The target is an Hpt domain-containing protein from Palleronia.

Target sequence: MTGESDLLNLETVALLQREFAPAVLAELVDLFAVEAAPILAQIDSGHDPSAADFHSLRGAALALGLTGVAAAAQSCEERIAAGRPAQMGRLRGLIDRSVAALCDRIGADQTRKSASVSSSVMSR

Starting nanobody sequence, numbered sequentially: QVQLQESGGGLVQPGGSLRLSCAASGDIFDINRVGWYRQAPGHQRELVAVKSDGDRTIYTESVKGRFTISRDNARKMVYLQMNSLKPEDTAVYYCNAVILYEEGGVLRSSVYWGQGTQVTVSS

Modelled complex:
Amino acid sequence: MTGESDLLNLETVALLQREFAPAVLAELVDLFAVEAAPILAQIDSGHDPSAADFHSLRGAALALGLTGVAAAAQSCEERIAAGRPAQMGRLRGLIDRSVAALCDRIGADQTRKSASVSSSVMSR
Amino acid sequence: QVQLQESGGGLVQPGGSLRLSCAASGDIFDINRVGWYRQAPGHQRELVAVKSDGDRTIYTESVKGRFTISRDNARKMVYLQMNSLKPEDTAVYYCNAVILYEEGGVLRSSVYWGQGTQVTVSS
């Protein structure tokens, strides 16, 4: 329940590692973080994200094998659709832990600032 | 089963334009994100552009301002408009998608590639 398999679909992560070079995969993880940021900002400011926002978060999470985030986003989406408050209290922590777990799996410390380093190296 | 099919490649002079298309077919619930990648002989396949289900896009630096990725979800189409083409843009261009599909009532995702379309920019 609290293990890596609760956060990540390892079959999907392995597929991504096979299909994408490490630098590209790091950029795709960064894209997810950018996609999640507005939703987290709404939550932090006391606004409720829309069902469409949670739908997009779910899809982005599934694309990267972030199975825990996808399940939480689905629950939030379904509650809003049923006229109930989304239960978002643990979503930030779950996203942070899930991204960290993914970064650990794909070479976490190398995902920081890879794009800027790649640009410098490419210009040589 | 999901299939991606590129079209629109060809020979073009420097400064010219091409529009690549990618048609997705098969058991598709939703196309979550789409991308164009390219590979020149002797090089690794590199990212050109990726568009998420939201409004987010990323482009590799060398194509910013010249290339535009877009999608038509209703038709399951992805496009790459390439303007101001340069010889260094010569490569095989691949469409890539992360596609959601249902399997036994469970929503899953997978990564798919097209077979590629050649773009050649030369005088």

All structures and binding effects described here are computed, not measured.

## Mutant 1

The mutation p.Asn96Leu replaces a binder CDR3 residue that rests against target Phe20. The mutant ranks lower than the starting design. Leu96 still meets Phe20, but binder Arg33, Leu100 and Val111 lose contact with target Ala63, Leu62 and Leu15, respectively, suggesting that leucine unsettles the surrounding fit.

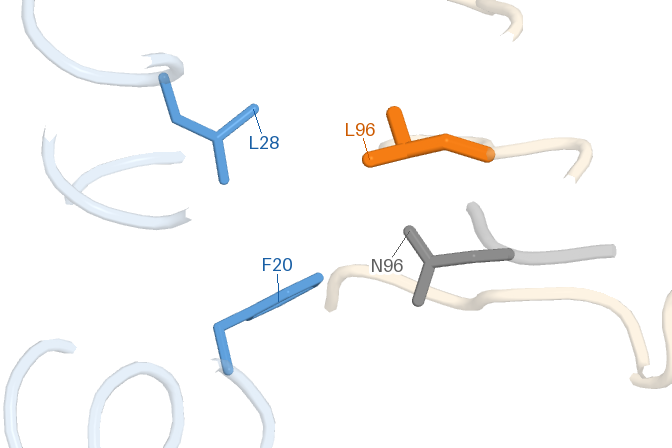
The p.Asn96Leu site with target Phe20 and Leu28, with the old side chain gray, the new one orange and target residues blue. Dashes in these pictures mark polar contacts in a single prediction; some don't hold up in repeat predictions, and the text doesn't count them.

## Mutant 2

In p.Asp30Tyr/p.Val50Asn/p.Asp53Glu/p.Leu100Val, only Leu100 starts with a firm contact, to target Leu62; binder Val50 grazes target Leu28 and Leu31, and Asp53 grazes His55. The predicted loss is large. The binder shifts, bringing Tyr30 to target Gly59, Glu53 to Ser56 and Val100 to Leu62 and Ala63. These contacts apparently fail to offset other changes, such as framework Tyr37 leaving target Phe20.

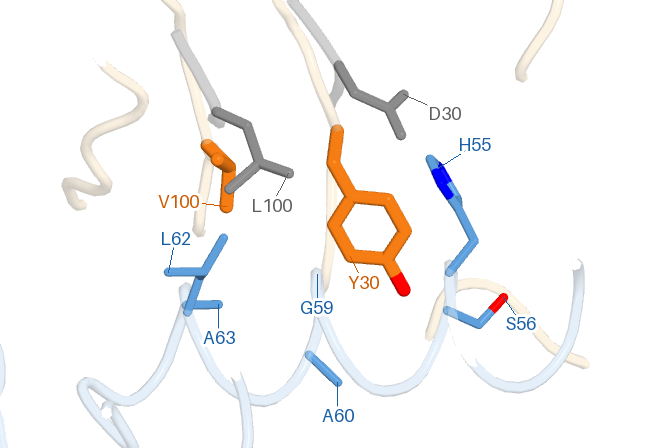
The p.Leu100Val/p.Asp30Tyr sites with target Gly59, Leu62 and Ala63.

## Mutant 3

The pair p.Asn32Asp/p.Ser109Tyr alters CDR1 and CDR3 residues that hydrogen-bond to the target backbone at Gly59 and Leu62, respectively. Computed binding goes down sharply. No reliable pose emerges, so explanations are tentative: aspartate may be poorly suited to this uncharged patch, and tyrosine may be too bulky.

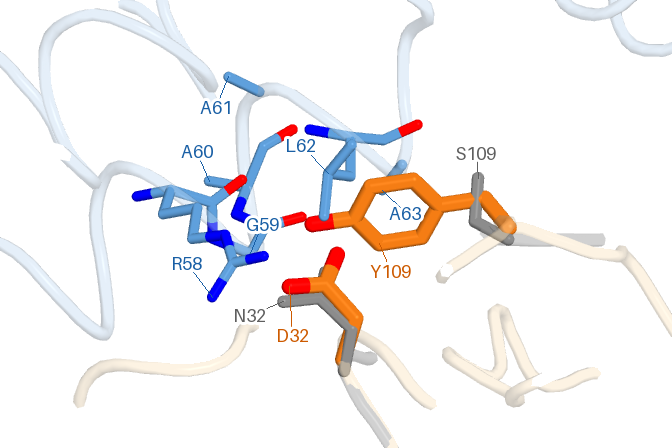
The p.Ser109Tyr/p.Asn32Asp mutant laid onto the earlier pose, beside target Gly59, Leu62 and Ala63.

## Mutant 4

Next, p.Asn32Leu/p.Val50Asn/p.Asn96Tyr/p.Ser110Tyr replaces the asparagines touching target Gly59 and Phe20, along with Val50 and Ser110, which brush target leucines. This mutant ranks far worse, leaving the starting design in place. Its position on the target is uncertain, and no single mutation can be blamed.

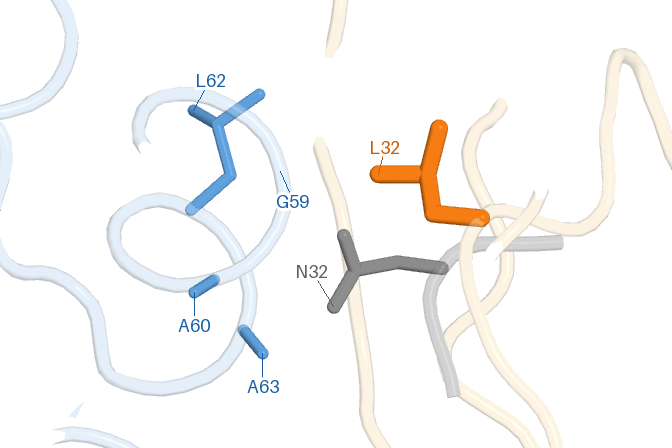
The p.Asn32Leu site with target Gly59, Ala60 and Ala63.

## Mutant 5

With p.Arg33Phe/p.Glu103Arg, CDR1 exchanges an arginine that forms a salt bridge with target Glu35 and touches Ala63; Glu103 in CDR3 has no steady partner. The mutant outperforms the start in silico and becomes the best design so far. Phe33 nestles among target Leu28, Leu31, Ala63 and Leu64, while Arg103 makes no lasting contact. Filling this hydrophobic patch is the likely benefit, although the two mutations are not tested apart.

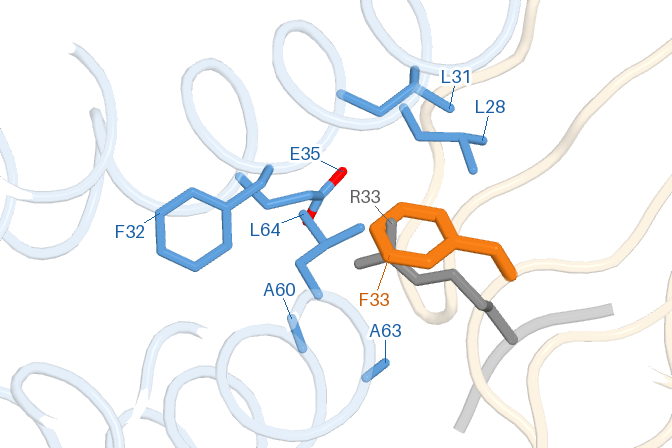
The p.Arg33Phe site with target Leu28, Leu31, Glu35, Ala63 and Leu64.

## Mutant 6

In p.Asp30Gly/p.Ser52Tyr, binder Asp30 initially skims target Gly59, while Ser52 in CDR2 touches target Leu31 and hydrogen-bonds to Glu35. The result ranks far below mutant 5. Neither new residue holds a steady contact, the binder moves, and Phe33 loses target Leu31 and Leu64. Tyrosine may not fit where serine does, and glycine may loosen CDR1.

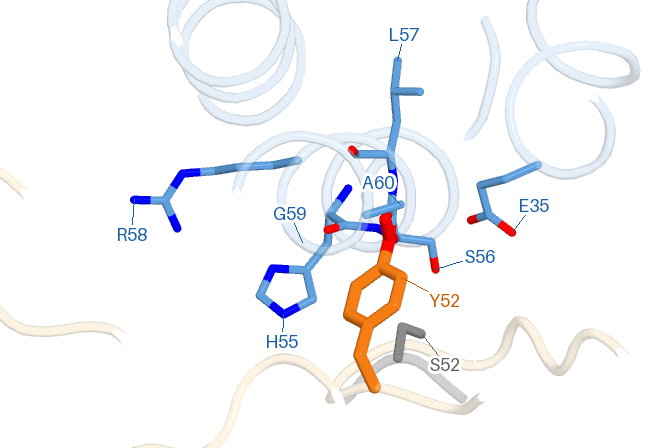
The p.Ser52Tyr site, with the old binder laid onto the new pose and target Glu35, His55 and Gly59 drawn.

## Mutant 7

The single mutation p.Asn32Ile changes a residue that, in mutant 5, lies against target Ala60 and Ala63. Computed binding goes up, making this the best design so far. Ile32 keeps those neighbors and adds Gly59, and binder Arg56 gains a salt bridge with target Asp30. A nonpolar side chain probably suits the flat surface that glycine and alanines leave on this helix.

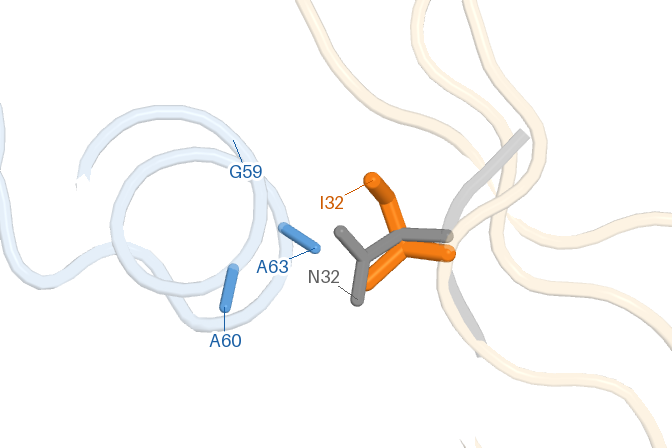
The p.Asn32Ile site with target Gly59, Ala60 and Ala63.

## Mutant 8

Here p.Ser109Arg replaces the serine that hydrogen-bonds to the backbone of target Leu62 and touches Ala63. It brings a large predicted loss relative to mutant 7. The complex cannot be modelled with confidence, but a long, charged side chain plausibly has no room so near the helix.

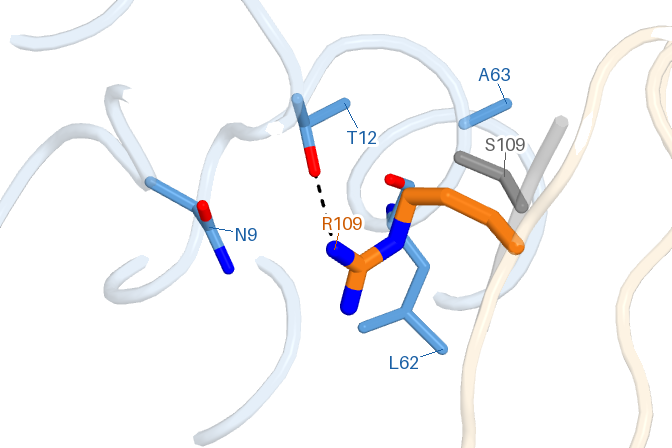
The p.Ser109Arg site with target Thr12, Leu62 and Ala63.

## Mutant 9

In CDR2, p.Arg56Tyr replaces the arginine that pairs with target Asp30 and leans on Leu31 and Val34. The ranking is essentially unchanged, so mutant 7 stays. Tyr56 keeps the nonpolar contacts without the salt bridge, which suggests that the charge pair is dispensable.

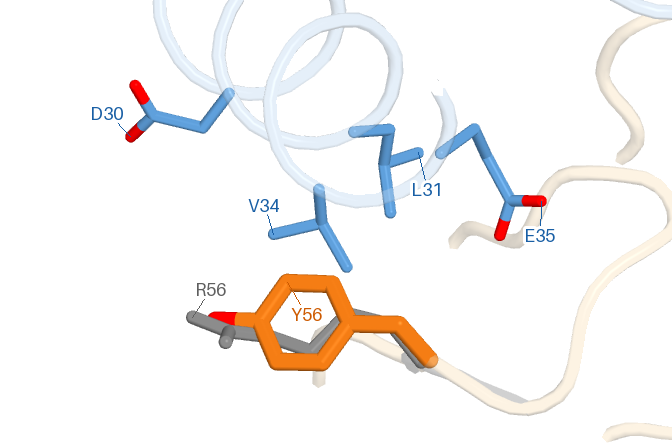
The p.Arg56Tyr site with target Asp30, Leu31 and Val34.

## Mutant 10

The pair p.Phe33Ile/p.Val50Leu alters the ring seated among target Leu28, Leu31, Ala63 and Leu64, and a CDR2 valine touching Leu31. The mutant underperforms badly in silico. Leu50 still meets Leu31, but Ile33 reaches only Leu28, so isoleucine is probably too short to span the patch.

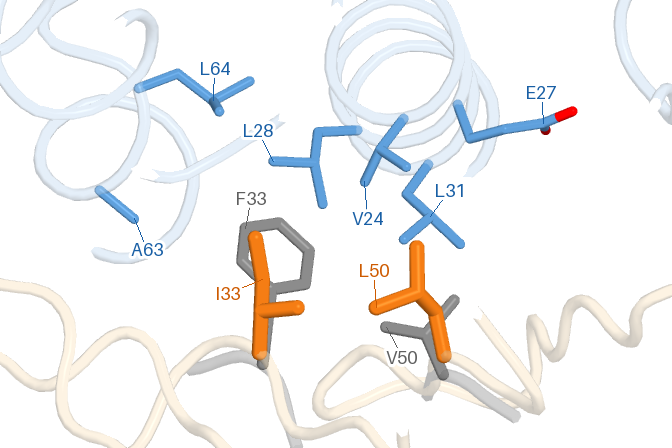
The p.Phe33Ile/p.Val50Leu sites with target Leu28, Leu31, Ala63 and Leu64.

## Mutant 11

All of p.Asn96Ile/p.Arg108Tyr/p.Ser109Val/p.Val111Tyr falls in CDR3. Beforehand, Asn96 touches target Phe20, Arg108 grazes Glu11, Ser109 meets Leu62 and Ala63, and Val111 covers Leu15, Glu19 and Phe20. This combination ranks far lower than mutant 7. With no dependable pose, contacts cannot explain why, though crowding at 109 or 111 is possible.

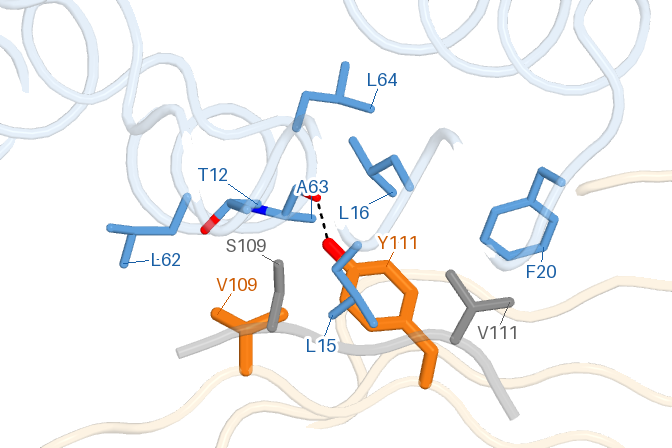
The p.Val111Tyr/p.Ser109Val sites with target Leu15, Phe20, Leu62 and Ala63.

## Mutant 12

Also in CDR3, p.Asn96His/p.Leu100Ile changes the asparagine beside target Phe20 and the leucine spanning target Gly59 and Leu62. Computed binding falls steeply. His96 retains Phe20, while Ile100 keeps only Leu62. Branching nearer the backbone may shorten its reach, but that small change hardly explains the whole loss.

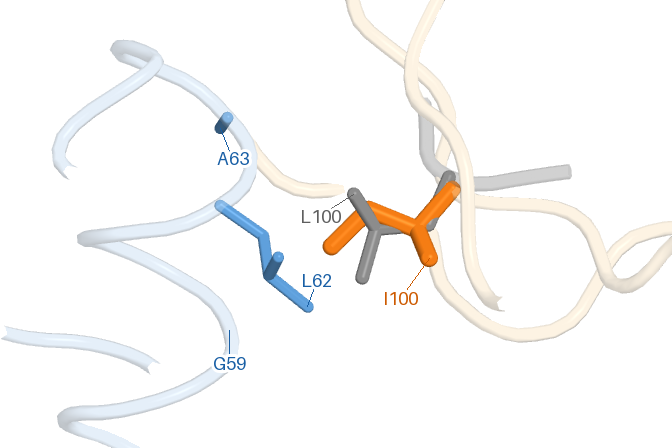
The p.Leu100Ile site with target Gly59, Leu62 and Ala63.

## Mutant 13

With p.Arg56Glu/p.Leu100Phe, the residue paired with target Asp30 reverses charge, and the leucine on target Gly59 and Leu62 becomes aromatic. The mutant ranks much worse. Glu56 touches target Leu31, Val34 and Glu35, and Phe100 holds only Leu62. Since neutral tyrosine is tolerated at 56, repulsion from the target's acidic residues or a poor fit at 100 seems likelier than the missing salt bridge.

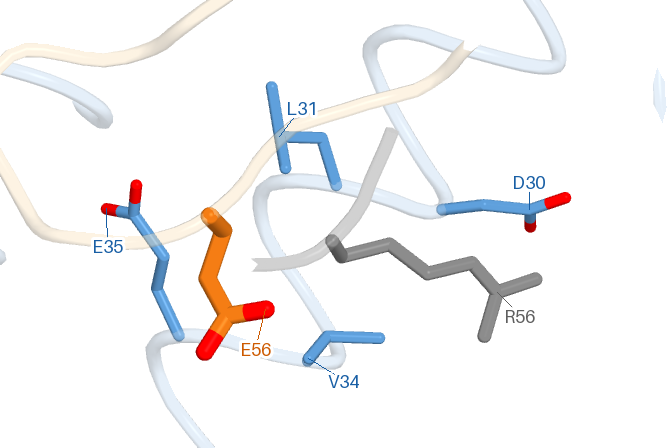
The p.Arg56Glu site with target Asp30, Val34 and Glu35.

## Mutant 14

The set p.Ile32Asn/p.Phe33Arg/p.Asp53Asn/p.Val98Leu restores the original CDR1 residues over the target's nonpolar patch around Ala63. It also replaces Asp53, which skims target Glu35, and Val98, which touches Phe20 and Ala63. A large predicted loss follows. The hydrogen bond to Gly59 and salt bridge to Glu35 return, Asn53 has no steady partner, and Leu98 misses Phe20. The polar bonds apparently cannot make up for the lost hydrophobic coverage.

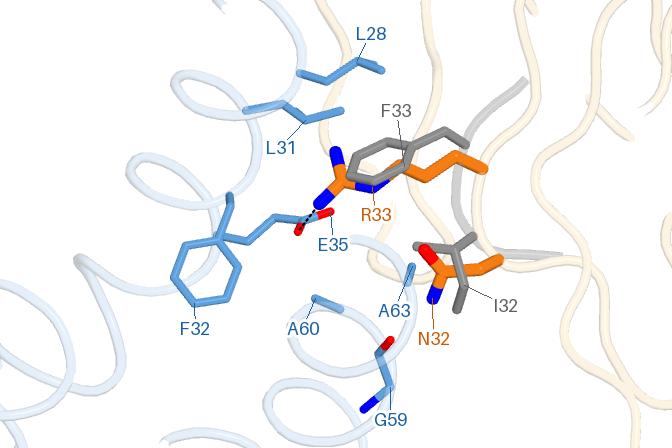
The p.Phe33Arg/p.Ile32Asn sites with target Leu31, Glu35, Gly59 and Ala63.

## Mutant 15

In p.Phe33Tyr/p.Val98Thr/p.Leu100Thr/p.Val111Leu, the outgoing residues cover much of the target's nonpolar face, including Leu15, Phe20, Leu28, Leu62 and Ala63. The mutant falls far below mutant 7 in silico. Leu111 keeps valine's contacts, but Tyr33 loses Leu28, Thr98 loses Phe20 and Thr100 only brushes Leu62. Placing hydroxyl groups against this greasy surface is probably costly.

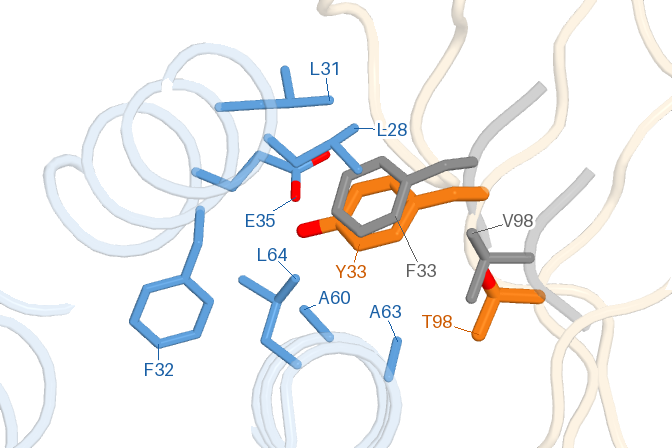
The p.Phe33Tyr/p.Val98Thr sites with target Leu28, Leu31, Ala63 and Leu64.

## Mutant 16

The set p.Phe29Tyr/p.Arg56Tyr/p.Ser109Ala/p.Ser110Ala spans all three CDRs. Beforehand, Phe29 has no steady contact, Arg56 pairs with target Asp30, Ser109 hydrogen-bonds to target Leu62, and Ser110 grazes target Leu15. The mutant ranks higher than mutant 7, and all four mutations are kept.

Tyr29 and Ala110 lightly touch target His55 and Leu15, Tyr56 rests on Val34, and Ala109 sits against Ala63. Framework Trp113 also regains target Phe20. The source of the predicted gain is unclear, but small size at 109 seems to matter more than the hydrogen bond.

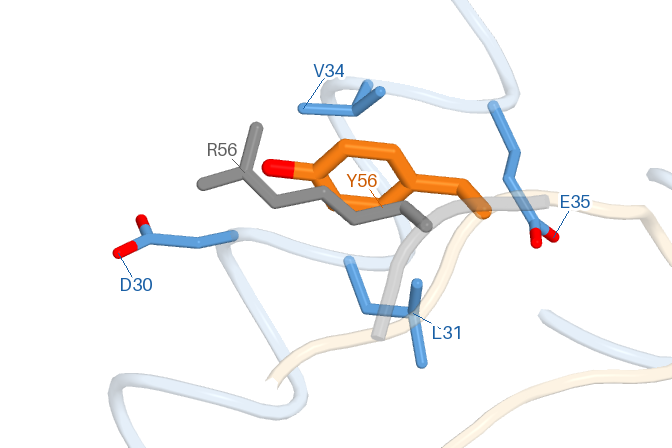
The p.Arg56Tyr site with target Asp30, Leu31, Val34 and Glu35.

## What the predictions favor

Mutant 16 is the best design overall and ranks far above the start. It carries p.Phe29Tyr/p.Asn32Ile/p.Arg33Phe/p.Arg56Tyr/p.Glu103Arg/p.Ser109Ala/p.Ser110Ala, and its interface is modelled with confidence.

Final sequence: QVQLQESGGGLVQPGGSLRLSCAASGDIYDIIFVGWYRQAPGHQRELVAVKSDGDYTIYTESVKGRFTISRDNARKMVYLQMNSLKPEDTAVYYCNAVILYERGGVLRAAVYWGQGTQVTVSS

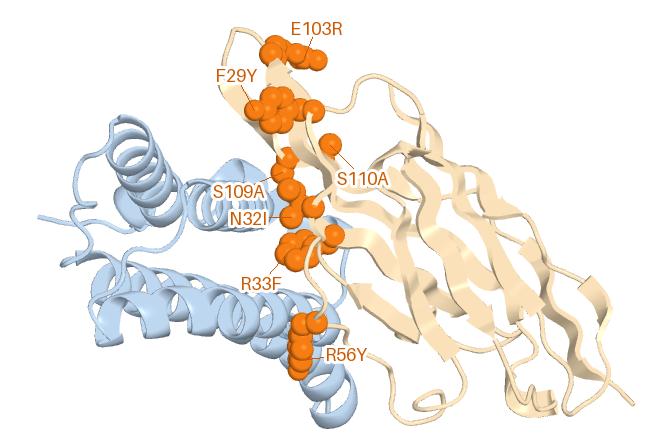
The final complex, with the target pale blue, the binder pale orange and side chains that differ from the start as orange spheres.

The predictions favor a close hydrophobic fit to the target's helices. In CDR1, that means isoleucine at 32 over target Gly59, Ala60 and Ala63, and phenylalanine at 33 among Leu28, Leu31 and Leu64. In CDR3, Val98, Leu100, Leu107 and Val111 extend the nonpolar cover across target Leu62, Phe20 and Leu15. Binder Tyr37, Asn96 and Trp113 surround Phe20, while Ser52 and Trp113 hydrogen-bond to target Glu35 and Glu19, respectively.

Binder position 109 appears to need a small residue, serine or alanine, whereas 56 accepts arginine or tyrosine. Single mutations argue against arginine at 109 and leucine at 96. Combined mutations argue, less certainly, against bulk at 52, negative charge at 32 or 56, smaller or more polar residues at 33, and replacing Val50, Val98 or Leu100.